A tryptophan at the very end of the target's chain marked one side of the binding site, which otherwise mixed aromatic and aliphatic side chains with several acidic ones. The target was a DUF2691 family protein from Bacillaceae, and the binder was a 65-residue helical minibinder.

Target sequence: MIRGITFEVPNKSGYILRDILAPIDVSAFNWLVKNEEAYYVVGGELGEPLFNHKILHLGGQLLQKKIEEQMSYVIFAALKAYPKGSVPKELETYNDFKESDCELVLLIADGTFVTVYCKDNVLSETFFNHAKRKGYMDVAYTTDENEERTGFSVW

Starting binder sequence: MSELEMMIFQTVNARADFERLKKRVKKTFKRKGLDPEIEDYLVSQIDDIINELRSILKGLLEANR

Every structure described here, and every gain, loss or tie, was computed rather than measured.

In the starting model, the binder's first helix ran from target E45 and L46, past Y73, I75 and N11, to D110, F113 and E8. Its second helix lay against target W155, F76, E37 and Y39. Each candidate was made from the running best, and substitution positions always refer to the binder.

Relative to the starting design, A to F at position 16 made the binder a far poorer predicted binder of the target. The alanine, on the first helix, had rested against target F113, and with phenylalanine the complex could not be modelled reliably. A rigid ring was probably too large for a space that had held a methyl group.

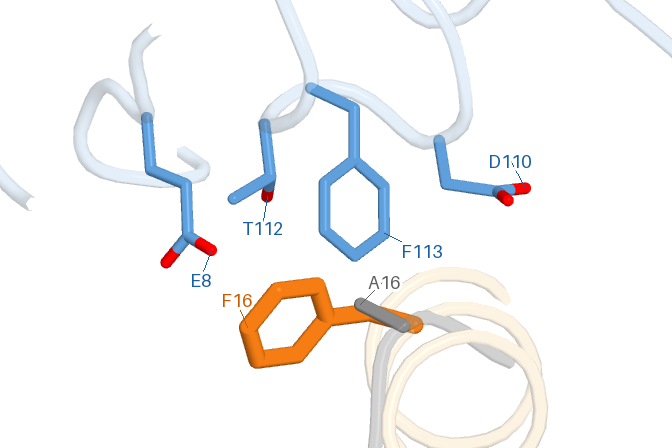
A to F at position 16, with the old side chain in gray, the new one in orange and target E8, D110, T112 and F113 in blue. Each close-up shows one of several predicted models, with close polar atoms joined by dashes; the text counts only contacts that most of the models share.

The candidate with A to Y at position 16 and K to V at position 58 was expected to bind less avidly than the running best. The tyrosine kept contact with target F113, reached T112 and hydrogen-bonded to E8, while the valine, on the second helix, touched target W155 as the lysine had. These contacts did not explain the loss, although bulk at position 16 was again a suspect.

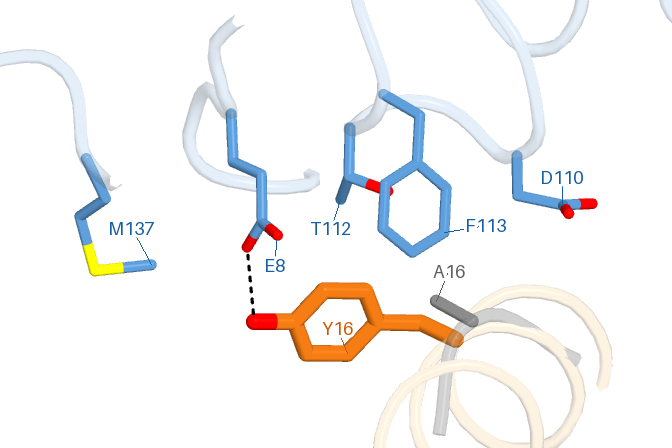
A to Y at position 16, near target E8, D110, T112 and F113.

The variant with I to T at position 8 engaged the target less strongly in the model than the running best did. The isoleucine had grazed target L46, Y73 and I75, whereas threonine grazed only I75. A new contact between binder L61 and target I75 did not compensate. A smaller, polar side chain likely covered this hydrophobic patch less well.

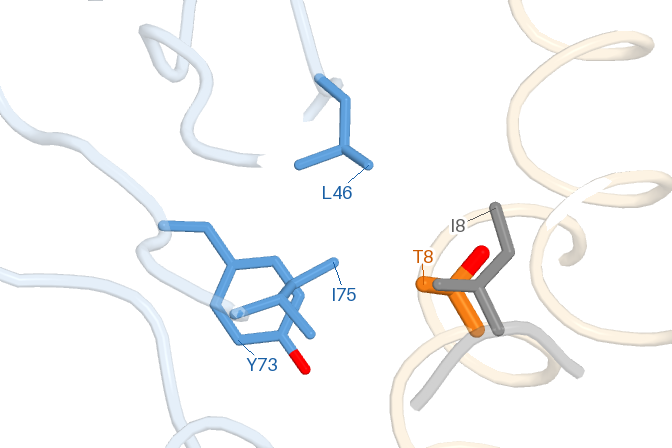
I to T at position 8, facing target L46, Y73 and I75.

Taken on its own, L to D at position 61 appeared to disfavor predicted binding severely. The leucine, late in the second helix, had lain against target E37 and Y39, and the aspartate candidate had no dependable placement. It presumably suffered both from losing nonpolar surface and from bringing a negative charge up to target E37.

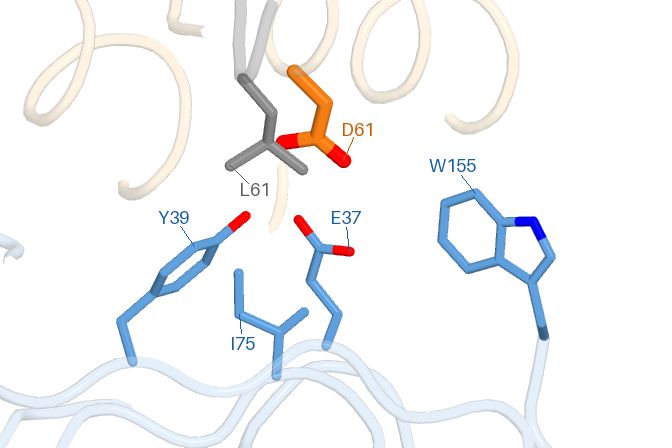
L to D at position 61, with target E37, Y39, I75 and W155.

Under R to H at position 20 and K to I at position 58, computed binding was better. The arginine had formed a salt bridge with target E8 and touched F113; histidine lay against both and hydrogen-bonded to E8. Isoleucine kept the lysine's contact with target W155, offering the indole ring a wholly nonpolar partner. Either substitution could have supplied the gain, and both were carried forward.

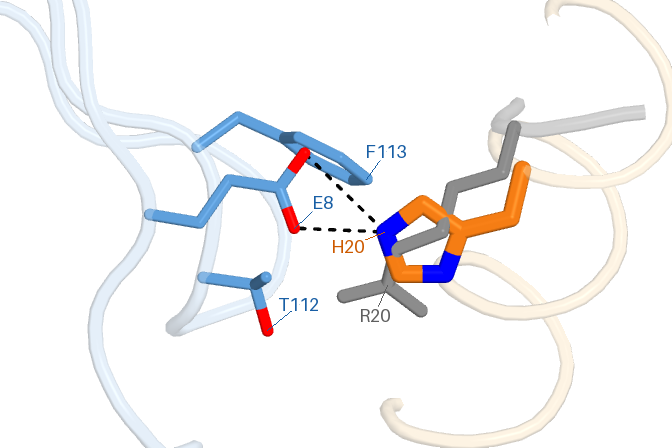
R to H at position 20, beside target E8, T112 and F113.

Relative to the new running best, A to K at position 16 with H to N at position 20 gave a much poorer predicted binder. Both original residues had touched target F113, and the histidine had also bonded to target E8. No trustworthy complex emerged, so crowding by the long lysine and loss of the histidine ring both remained possible causes.

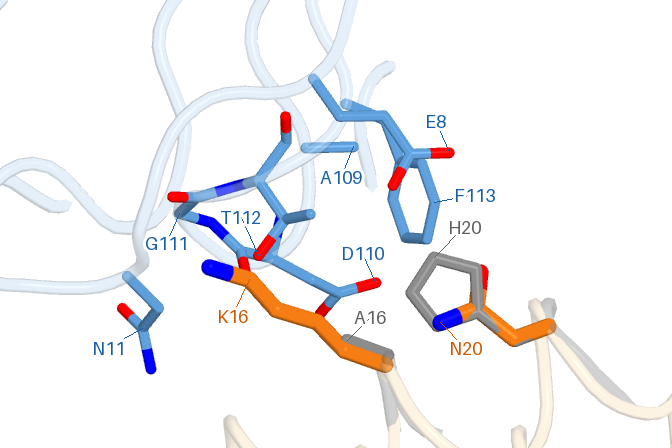
A to K at position 16 and H to N at position 20, overlaid on the earlier design's pose near target E8, D110, T112 and F113.

The binder with E to F at position 5 was predicted to bind more avidly than the running best. The glutamate, early in the first helix, had hydrogen-bonded to the backbone of target L46 but sat close to the like charge of E45. Phenylalanine gave up that bond, kept contact with both residues and extended to target G44 and Y73, while binder S2 gained hydrogen bonding to target E45. Relief of repulsion and broader nonpolar contact plausibly both helped, and the substitution was kept.

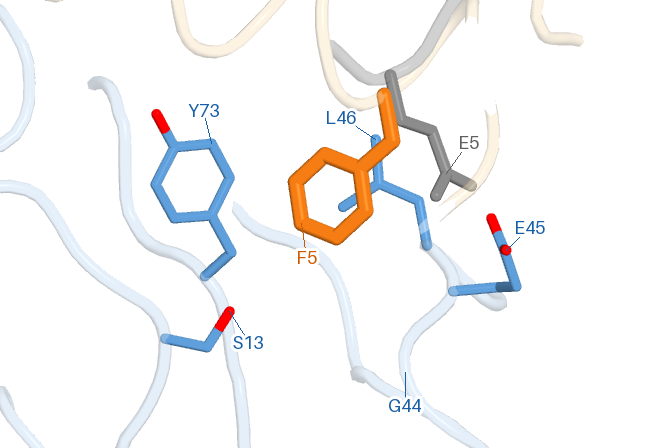
E to F at position 5, among target G44, E45, L46 and Y73.

The variant with H to R at position 20 engaged the target about as strongly, by prediction, as the running best did. Arginine restored its salt bridge with target E8 and still touched F113, but binder K23 lost its own salt bridge to that glutamate, so the changes may have cancelled. The tie hinted that the earlier paired gain owed more to binder I58. Histidine stayed.

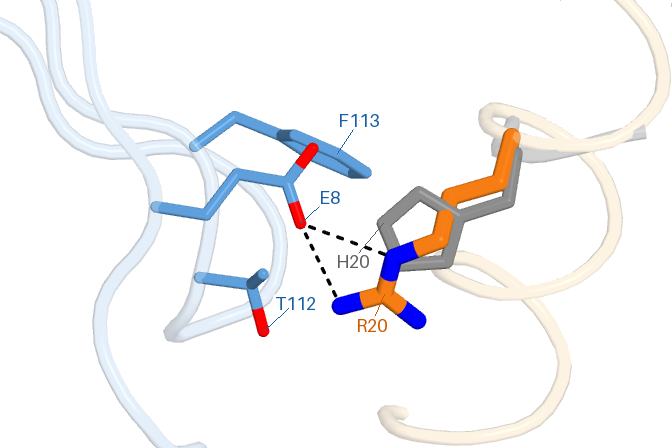
H to R at position 20, with target E8, T112 and F113.

Taken together, A to V at position 16 and E to T at position 19 appeared to favor binding in the model. Valine added target T112 to the alanine's contact with F113. Threonine still touched target F113, but removed a negative charge that had sat near target D110. A snugger fit and reduced repulsion were both reasonable explanations, though neither was isolated. The pair joined the running best.

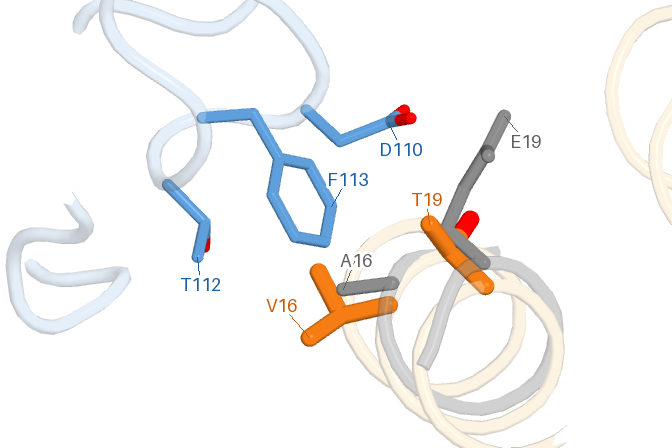
A to V at position 16 and E to T at position 19, beside target D110, T112 and F113.

Under N to Y at position 13 and R to Y at position 15, predicted binding was far worse. The asparagine's hydrogen bond to target N11 gave way to a glancing contact, and the arginine's salt bridge with target D110 became a hydrogen bond from an uncharged side chain. Binder V12 picked up a contact with target N11, but the tyrosines seemed to be poor replacements for one or both polar pairings.

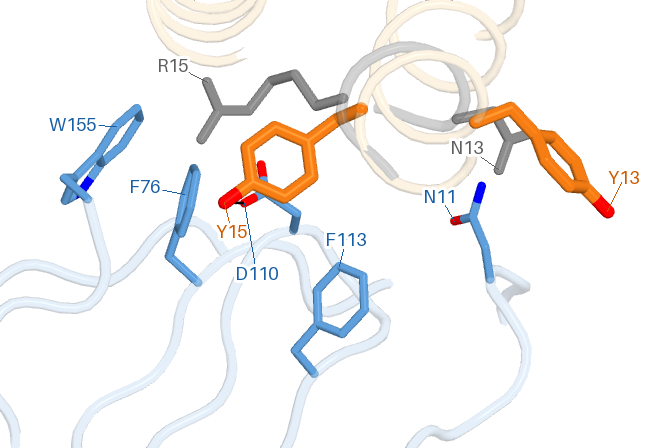
N to Y at position 13 and R to Y at position 15, with target N11, F76, D110, F113 and W155.

Relative to the running best, F to Y at position 9 with I to R at position 58 produced a roughly equivalent predicted binder. The phenylalanine had touched target N11 and Y73, and tyrosine kept only N11. Arginine made no lasting contact where isoleucine had met target W155, but binder L61 now reached that tryptophan and may have compensated. The tie cautioned against treating binder I58 as essential, and neither substitution was retained.

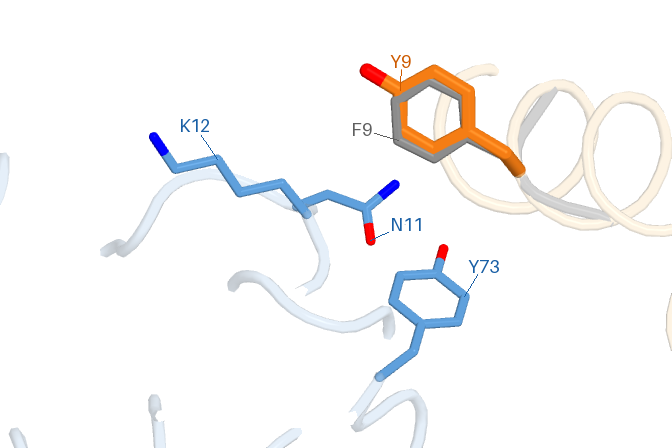
F to Y at position 9, near target N11, K12 and Y73.

The candidate with N to L at position 13 was expected to bind far less avidly than the running best. Leucine is close to asparagine in size, but its side chain cannot hydrogen-bond to target N11, and the binder could no longer be placed with confidence. Because this substitution came alone, it pointed to the polar amide as an important part of the interface.

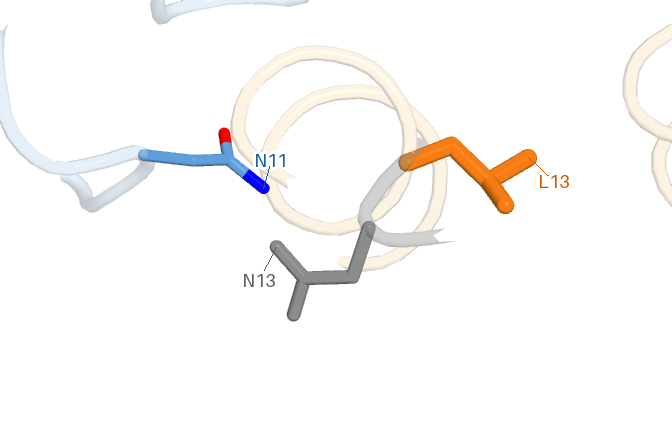
N to L at position 13, overlaid on the earlier design's pose beside target N11.

The variant with I to V at position 8 and N to H at position 64 engaged the target much less strongly in the prediction than the running best did. The isoleucine had only skimmed target L46, Y73 and I75, and the asparagine, at the end of the second helix, had skimmed L46. The candidate yielded no reliable complex, and such light contacts did not account for so large a loss.

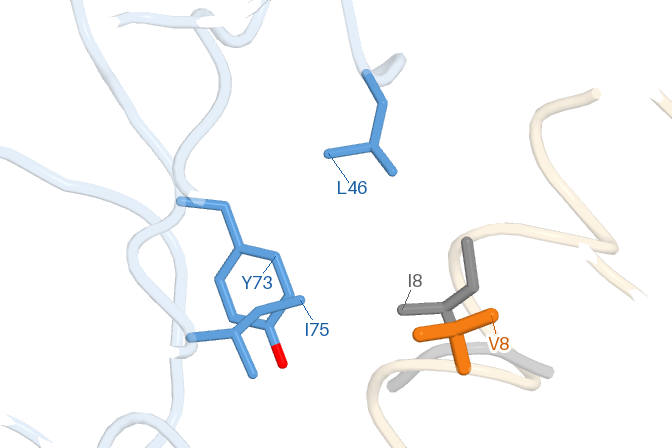
I to V at position 8, overlaid on the earlier design's pose with target L46, Y73 and I75.

As a pair, N to S at position 13 and Q to E at position 45 appeared to disfavor computed binding heavily. Binder Q45, on the second helix, had made no persistent contact with the target, whereas binder N13 had bonded to target N11. Serine may have been too short to keep that bond, but the candidate's placement was uncertain and an effect of the added charge could not be excluded.

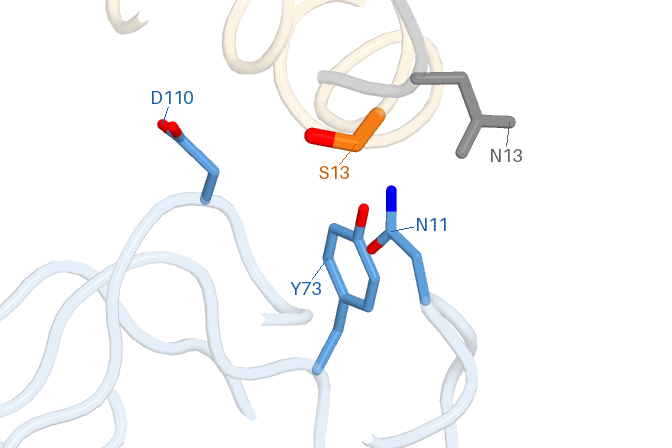
N to S at position 13, near target N11, Y73 and D110.

Under F to Y at position 5 and V to Y at position 16, modelled binding was far worse. Binder Y5 touched the same target residues as the phenylalanine had, and binder Y16 kept target T112 and F113 while adding a hydrogen bond to E8. The contacts offered no explanation, though the result agreed with the other losses involving large residues at position 16.

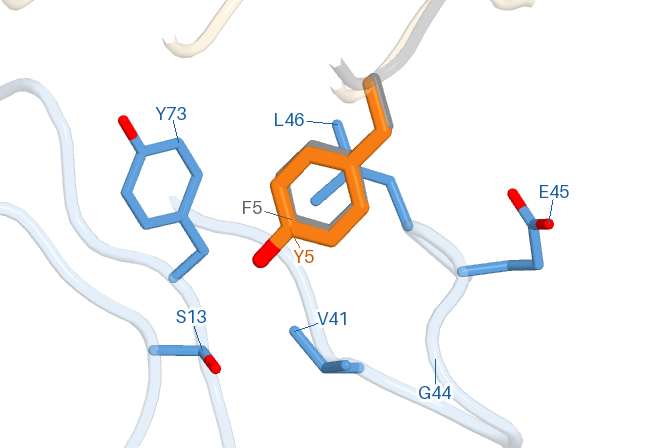
F to Y at position 5, among target V41, G44, E45, L46 and Y73.

Relative to the running best, V to M at position 16 with L to I at position 61 made a poorer predicted binder. Methionine met target T112 and F113 as valine had, while isoleucine kept the leucine's contact with target E37 but lost Y39. That lost contact, the methionine's extra length, or both could have been responsible.

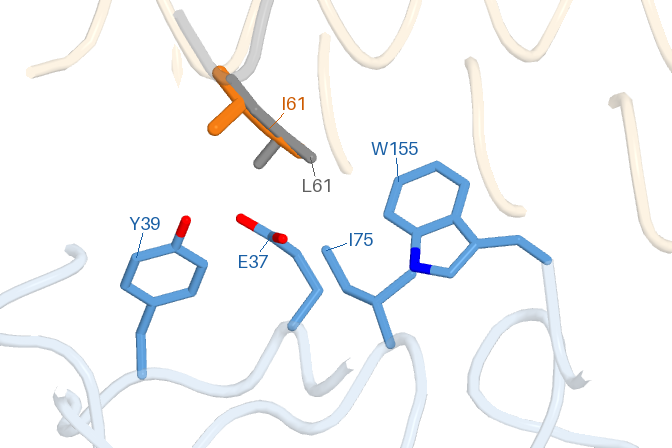
L to I at position 61, with target E37, Y39, I75 and W155.

The binder with F to M at position 5 was expected to bind about as avidly as the running best. Methionine kept target E45 and L46 and exchanged G44 and Y73 for V41. Elsewhere, binder V12 and N64 settled against target N11 and L46 respectively, and binder S2 lost its backbone hydrogen bond to target E45. Position 5 thus seemed to need hydrophobic bulk more than a ring, and phenylalanine remained.

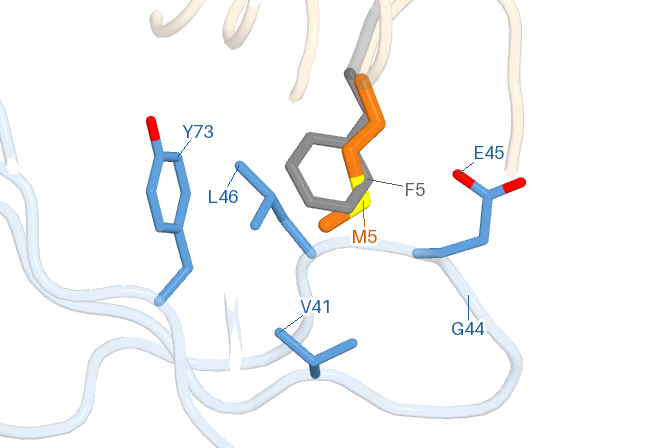
F to M at position 5, among target V41, G44, E45, L46 and Y73.

The variant with S to H at position 2 was computed to engage the target far less strongly than the running best did. The serine had made a backbone hydrogen bond to target E45, and histidine left no credible bound arrangement. Since that bond had disappeared without net cost in the previous candidate, the cause may instead have been histidine's bulk or the loss of serine's ability to cap the start of a helix.

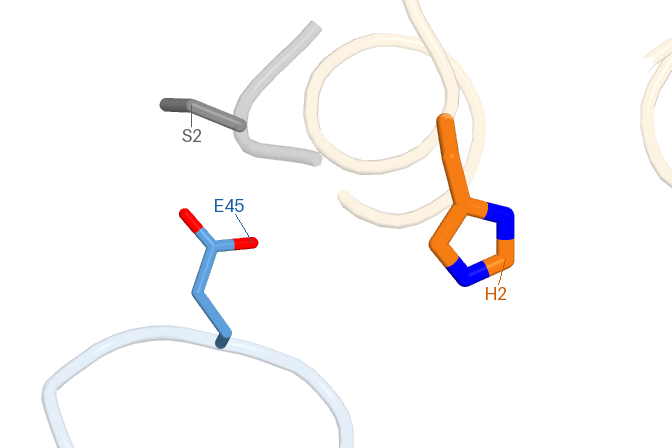
S to H at position 2, overlaid on the earlier design's pose beside target E45.

The best design overall carried E to F at position 5, A to V at position 16, E to T at position 19, R to H at position 20 and K to I at position 58. Its predicted binding was far better than that of the start, and its interface was modelled with confidence.

Best binder sequence: MSELFMMIFQTVNARVDFTHLKKRVKKTFKRKGLDPEIEDYLVSQIDDIINELRSILIGLLEANR

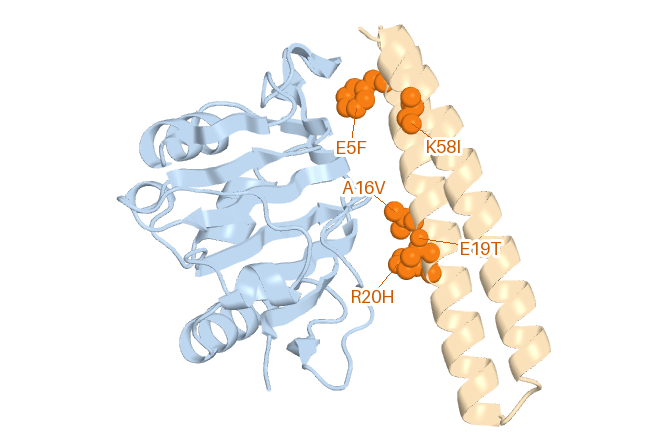
The whole final complex, with the target in pale blue, the binder in pale orange and the side chains that differ from the start as orange spheres.

On the binder's first helix, the predictions favored phenylalanine or methionine at position 5 against target E45 and L46, isoleucine at 8, and a compact residue at 16 against target F113, best as valine together with threonine at 19. They favored serine at 2, asparagine at 13 for target N11, and either histidine or arginine at 20 for target E8. Arginine at 15 paired with target D110, although its contribution was never isolated. On the second helix, they favored leucine at 61 against target E37 and Y39, while binder R54, L57 and I58 covered target W155, with some apparent latitude at 58.

The predictions argued against acidic side chains facing target E45, E37 and possibly D110, against large residues at position 16, and against replacing binder S2, I8, N13 or L61. Overall, they favored well-fitted nonpolar contacts that left the polar pairings with target N11, D110 and E8 intact.